User: The target is a Rieske domain-containing protein from Kocuria.

Target sequence: MALLRLSATEIHAVDQADPATGAHVMARGIVGSRTEAATIASPLHKEIYVLETGECLTDAGLRLGVHPVRVEDGNIVVGLSAA

Starting nanobody, numbered sequentially: QVQLVESGGGLVQAGGSLRLSCAASGRTSSTYSMGWFRQAPGKEREIVGAISRRGTIIYYADSVRGRVTISRDYAQNTVYLQMNSLKPEDTAVYYCAALRPSKYGDVIVLDEYPYWGQGTQVTVSS

Structure prediction before any mutation:
């Protein structure tokens, strides 16, 4: 799992494994945007994933694992849903 | 490519404190995201915490939250793990680890790193 901070208010948690190749490379992915949604592109392949949902914009059969992340009292909490 | 050397381990009484250091040497150690891990005998290696290359993300595992602080000194190419209120279950070999992230954004990884130090033993007596 990789955690990426894009701004003071934007943190994402994603799987390291690129769904297209199985390689654990997403910490090296290229951050961008499409229609104002934040994206990450695989560094080894052209697949582009929406950071919020994991949806692949270039191959509908692929989905990047994404995980809830929040900040509680200055601490990052990953993989937990608020009840 | 990067060499990581842990130091500061030793024997300490329960309730005590230790500061571990991870000195990074090599071409560009300041471009790495850094993690602290530990492994007790007979247990799987587990994350203690991690700090991103730029310091905008600091993560602590639940088992140590509130008792540890990770900081880094870019001039010395060193990352520190300050451990307080130590317990016997904190006894383990502590490793620092590093990875080269994307130059876009600031990143940590919570599990696998390509570069590891040799470890430093921390023993907490009751």

Model: Every structure and outcome here comes from prediction, with no measured affinity behind it.

User: Binder R100 and E112, in CDR3, only graze target R28 and H24, respectively. Does R100D+E112Y make a weaker binder?

Model: Not weaker; it is predicted to be stronger and becomes the template for further edits. D100 stays marginal, while Y112 rests against target H24 and its backbone hydrogen-bonds to Q16. The tyrosine may explain the gain, though neither edit is isolated.

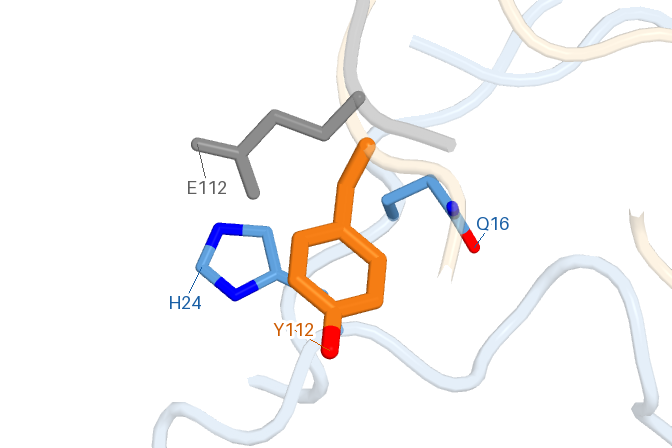
E112Y beside target Q16 and H24, with the old side chain gray, the new one orange and the target blue. Throughout, dashed lines are the polar contacts of just the one model drawn; the text counts only contacts that most of the models share.

User: In CDR3, L99 touches target A27, and V107 touches target L4 and A27. Does L99E+V107Y reduce binding?

Model: Yes, predicted binding falls, so the template stays. E99 hydrogen-bonds to target Q16 and Y107 keeps valine's partners, but binder S102 and Y104 lose contacts with target A27, G29 and V31. Added charge or bulk may displace the loop.

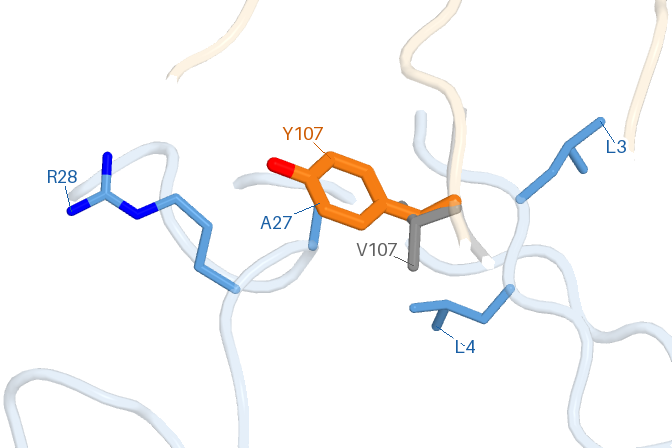
V107Y with target L3, L4, A27 and R28.

User: CDR3's G105 scarcely reaches target R5 and L6. How would G105Y change engagement?

Model: It strengthens modelled engagement and joins the template. Y105 lies against target L4, L6 and V31 and hydrogen-bonds to G29's backbone. Covering this hydrophobic patch apparently outweighs contacts lost by binder S102 and Y104.

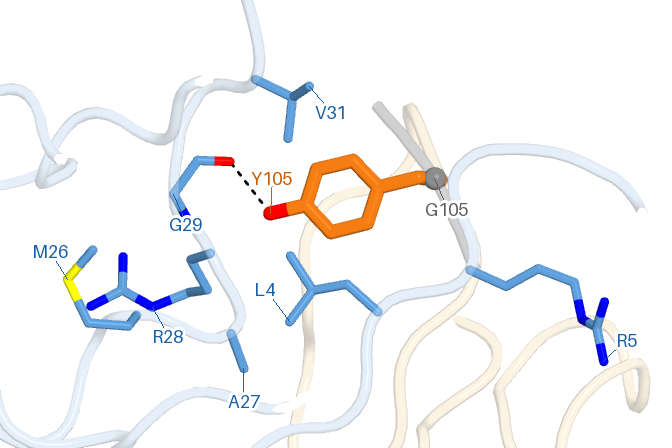
G105Y with target L4, R5, A27, G29 and V31.

User: T56 in CDR2 hydrogen-bonds to target R5, and V109 in CDR3 touches target Q16. Is T56D+V109I a weaker binder?

Model: Not weaker, just about equivalent in prediction, and the template stands. D56 keeps only its backbone bond to target R5, while I109 additionally reaches target A27. Gains and losses may cancel.

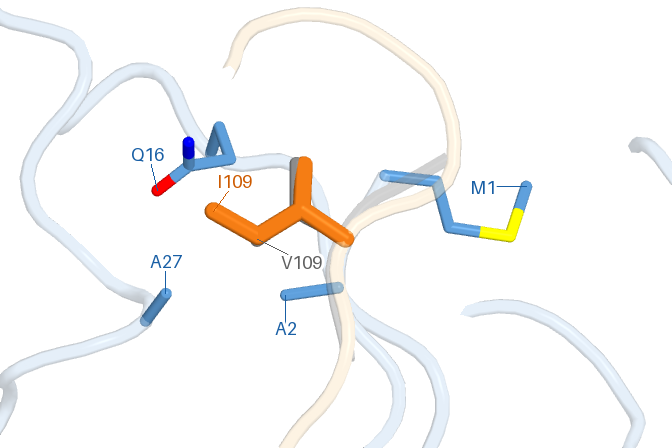
V109I with target M1, A2, Q16 and A27.

User: CDR3's S102 and D106 pair backbones with target A27 and R5, respectively, and S102 also touches target R28. Does S102M+D106Y reduce binding?

Model: Yes, predicted binding drops sharply, and neither edit is kept. No reliable placement emerges, so contacts cannot explain the loss.

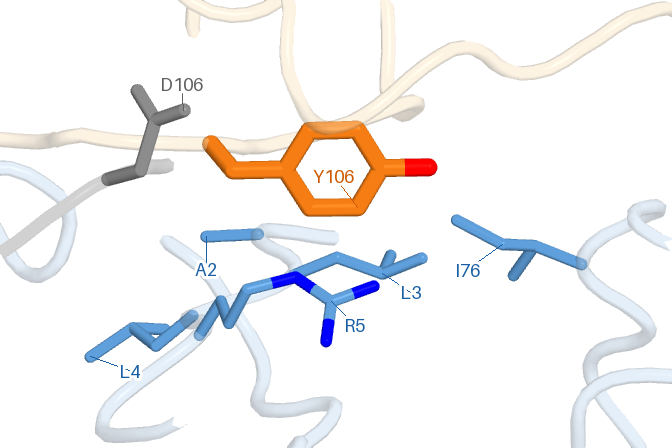
D106Y laid onto the template's pose, near target L3, L4, R5 and I76.

User: Binder Y105 covers target L4, L6 and V31, while CDR3's I108 meets target L3 through backbone and side chain. How would Y105W+I108W change engagement?

Model: It greatly weakens computed engagement, so the template stays. The binder's position becomes uncertain; one or both tryptophans may be too large.

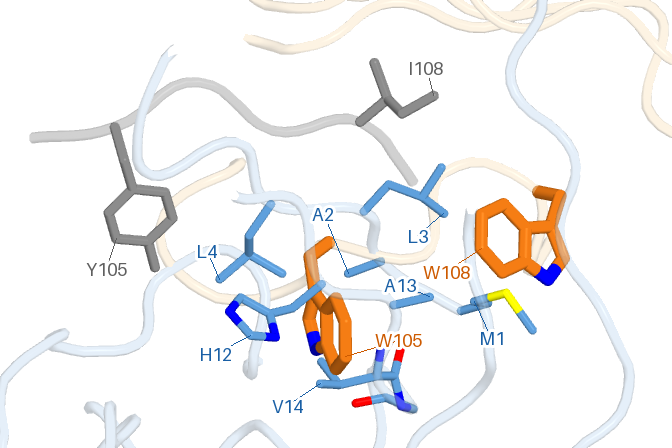
Y105W+I108W laid onto the template's pose, near target M1 to L4 and H12 to D15.

User: Binder D100 only brushes target R28. Might D100G make a weaker binder?

Model: It is predicted to be roughly equivalent, and the template keeps D100. G100 makes no lasting contact, suggesting that the aspartate contributes little.

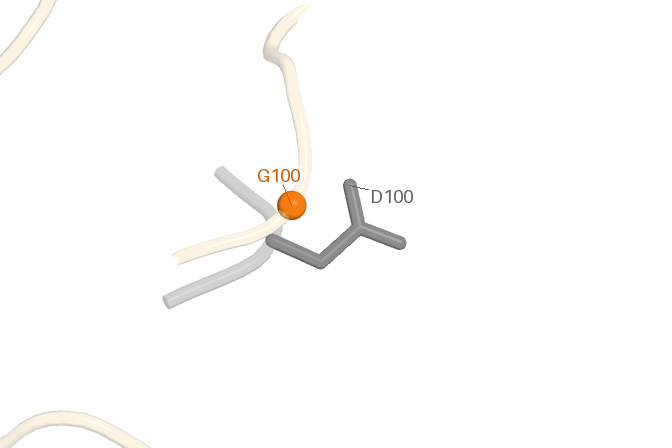
D100G, with no target residue close enough to draw.

User: With binder L99 against target A27 and D100 near target R28, does L99R+D100T reduce binding?

Model: Yes, expected binding falls, and the variant is set aside. T100 has no stable partner, and binder D111 and Y112 lose hydrogen bonds. R99 sits close to target R28, so repulsion between positive charges is a plausible cause.

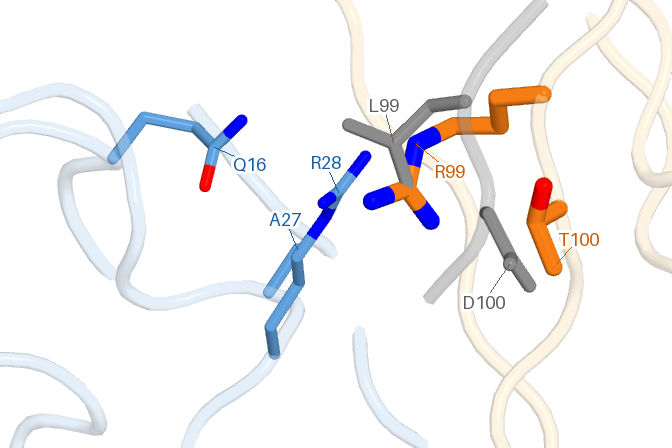
L99R+D100T with target Q16, A27 and R28.

User: Binder L99 and V109 touch target A27 and Q16, respectively. How would L99F+V109I change engagement?

Model: It strengthens predicted engagement and becomes the template. F99 retains target A27, I109 adds target A2, and binder D111 gains hydrogen bonds to target Q16, although binder S102 and Y112 lose theirs. The larger hydrophobic pair may seat the loop better.

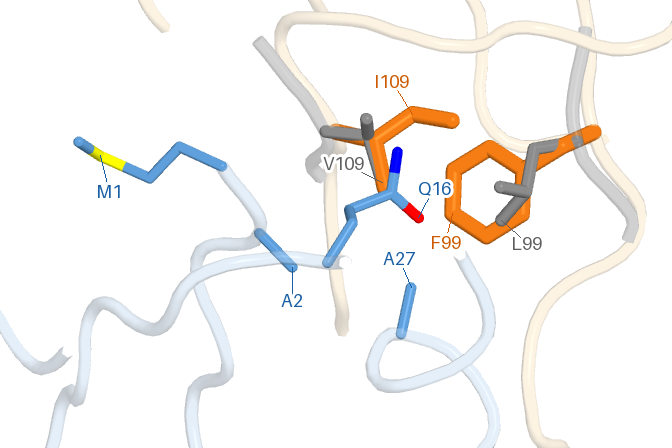
L99F+V109I with target M1, A2, Q16 and A27.

User: M34 in CDR1 has no regular target contact, while binder Y105 covers the hydrophobic patch. Does M34I+Y105G make a weaker binder?

Model: Yes, far weaker in prediction, so the template holds. I34 also lacks a partner, and G105 merely skims target R5. Losing the ring is the likely cause, given its earlier benefit alone.

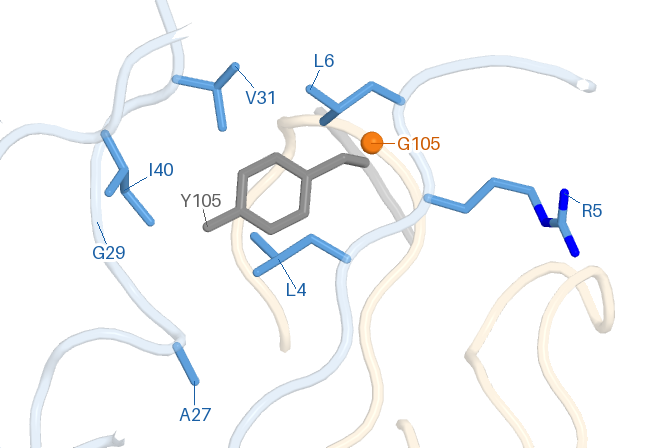
Y105G with target L4, R5, L6 and V31.

User: Binder T56 bonds to target R5, and Y112 leans on target H24. Does T56S+Y112P reduce binding?

Model: Yes, modelled binding declines, and both edits are dropped. Those contacts survive, but binder D111 loses its bonds to target Q16. Proline may constrain the neighboring backbone unfavorably.

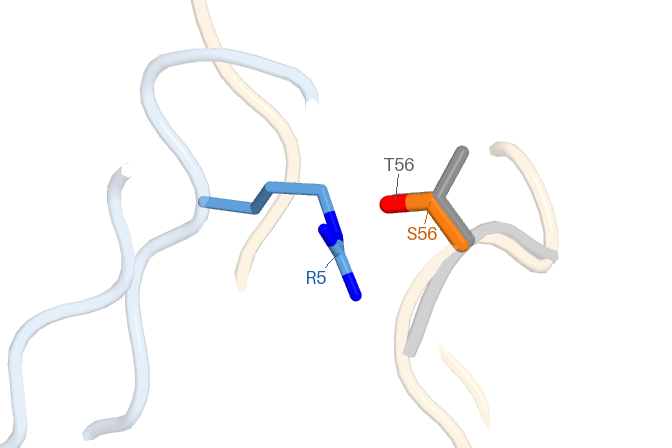
T56S with target R5.

User: CDR2's Y59 grazes target I76, and binder Y105 covers the patch while bonding to the backbones of target A27 and G29. How would Y59N+Y105W change engagement?

Model: Predicted engagement weakens greatly, leaving the template unchanged. N59 bonds to target I76's backbone, but W105 retains only target V31. Tryptophan lacks tyrosine's hydroxyl and probably fits the patch poorly.

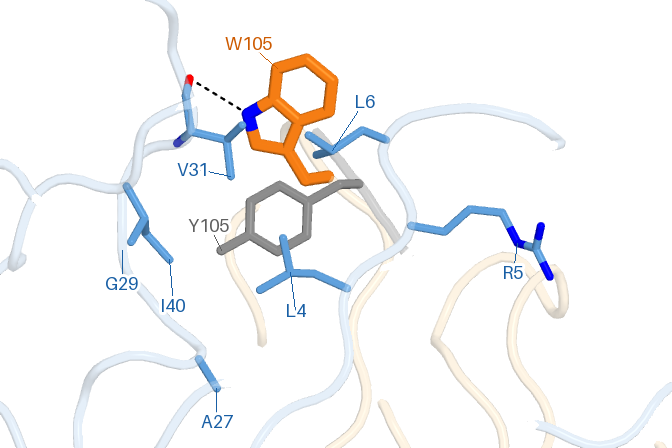
Y105W with target L4, L6, A27, G29 and V31.

User: Binder I109 sits against target A2 and Q16. Would I109L make a weaker binder?

Model: Yes, a weaker one is predicted, so I109 stays. Leucine additionally reaches target A27, but binder D111 loses its bonds to target Q16, and T56 loses its side-chain bond to target R5. Branching near the backbone, as in isoleucine and valine, may better support the loop.

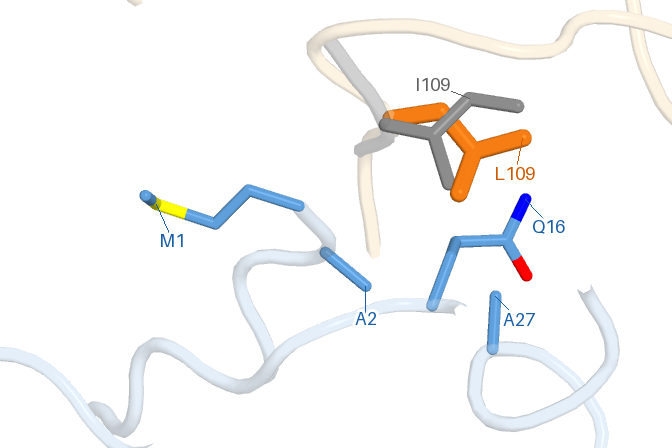
I109L with target M1, A2, Q16 and A27.

User: CDR2's I58 brushes target I76, and binder D106 pairs backbones with target R5. Does I58Q+D106G reduce binding?

Model: Yes, computed binding falls steeply, and the template remains. No dependable arrangement is found. Glycine might loosen the paired strand, but that is conjecture.

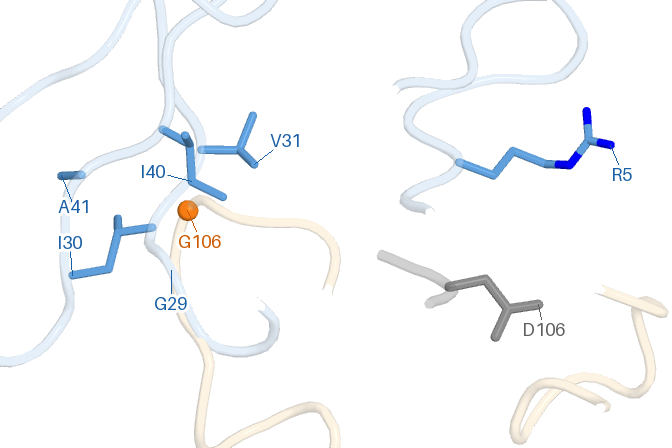
D106G laid onto the template's pose, near target R5, G29, V31 and I40.

User: Binder D100 skims target R28, and Y105 spans target L4, L6 and V31. How would D100S+Y105E change engagement?

Model: It weakens expected engagement and is not kept. S100 remains peripheral, while E105 holds only target V31 and loses tyrosine's hydrogen bonds. A carboxylate probably suits this nonpolar surface poorly.

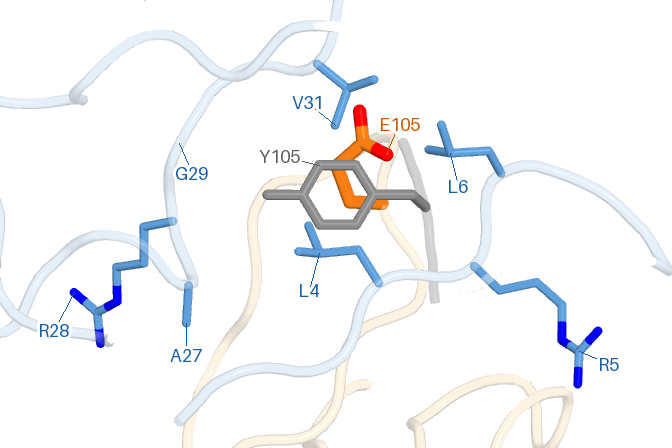
Y105E with target L4, L6, A27, G29 and V31.

User: Binder D106 and I108 pair with target R5 and L3. Is D106E+I108V a weaker binder?

Model: Yes, much weaker by prediction, so the template stands. Both positions keep their contacts, although others slip, including binder Y105's with target L6. The contacts do not readily explain so large a loss.

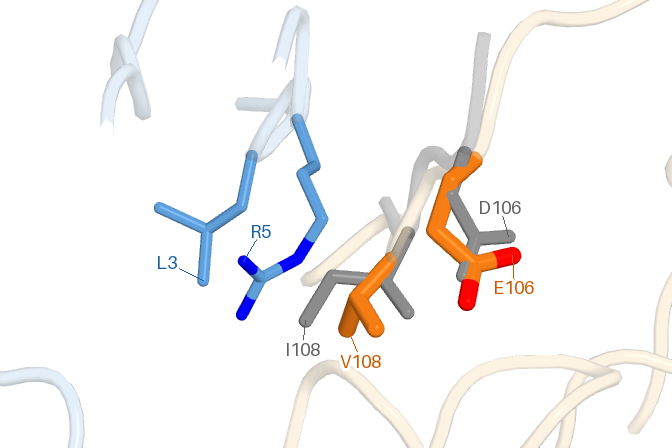
D106E+I108V with target L3 and R5.

User: CDR2's I57 nestles among target L3, L4, R5 and I76. Does I57N reduce binding?

Model: Yes, predicted binding drops greatly, so I57 stays. N57 hydrogen-bonds to target R5 and still touches I76, but loses both leucines. The binder shifts, and its Y105 leaves target L4 and L6, suggesting that isoleucine is a hydrophobic anchor.

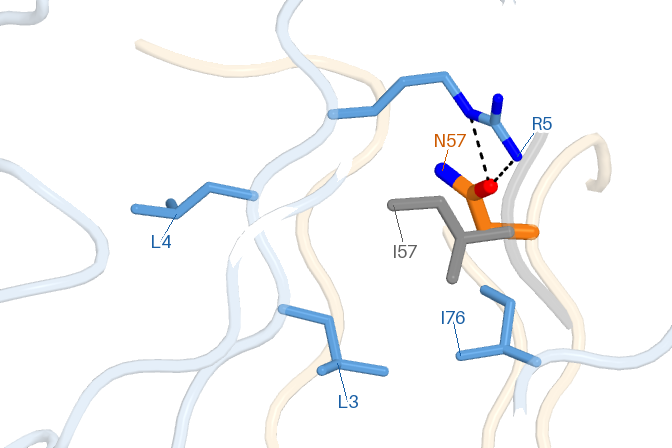
I57N with target L3, L4, R5 and I76.

User: Which design is best overall, and what does this target want?

Model: The template carrying L99F+R100D+G105Y+V109I+E112Y is predicted to bind far better than the start, with a confidently modelled interface.

Final sequence: QVQLVESGGGLVQAGGSLRLSCAASGRTSSTYSMGWFRQAPGKEREIVGAISRRGTIIYYADSVRGRVTISRDYAQNTVYLQMNSLKPEDTAVYYCAAFDPSKYYDVIILDYYPYWGQGTQVTVSS

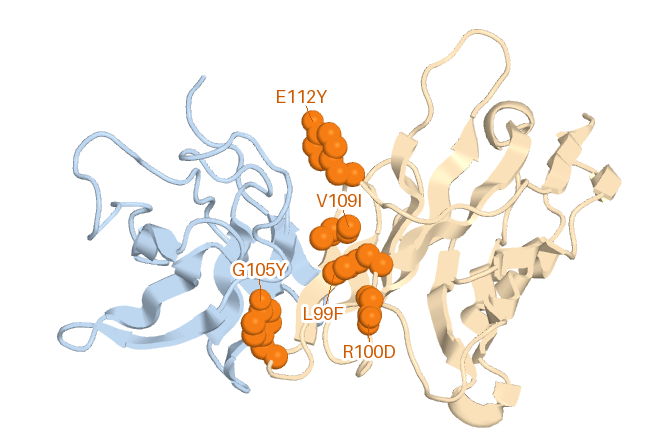
The final complex, with the target pale blue, the binder pale orange and changed side chains as orange spheres.

The predictions favor a CDR3 strand whose D106, I108 and L110 pair backbones with target R5, L3 and M1. Single edits support hydrophobic I57 against the target's leucines, Y105 with its ring on the hydrophobic patch and its hydroxyl toward the target backbone, and isoleucine over leucine at binder position 109. Binder F99 on target A27 and Y112 on target H24 are supported only by paired edits, and binder D111's bonds to target Q16 appear worth preserving. Binder position 100 tolerates losing its side chain.

The predictions disfavor asparagine at binder position 57. They also disfavor variants with charge at 99, proline at 112, or replacements for Y105, D106 or I108, though accompanying edits may share the blame.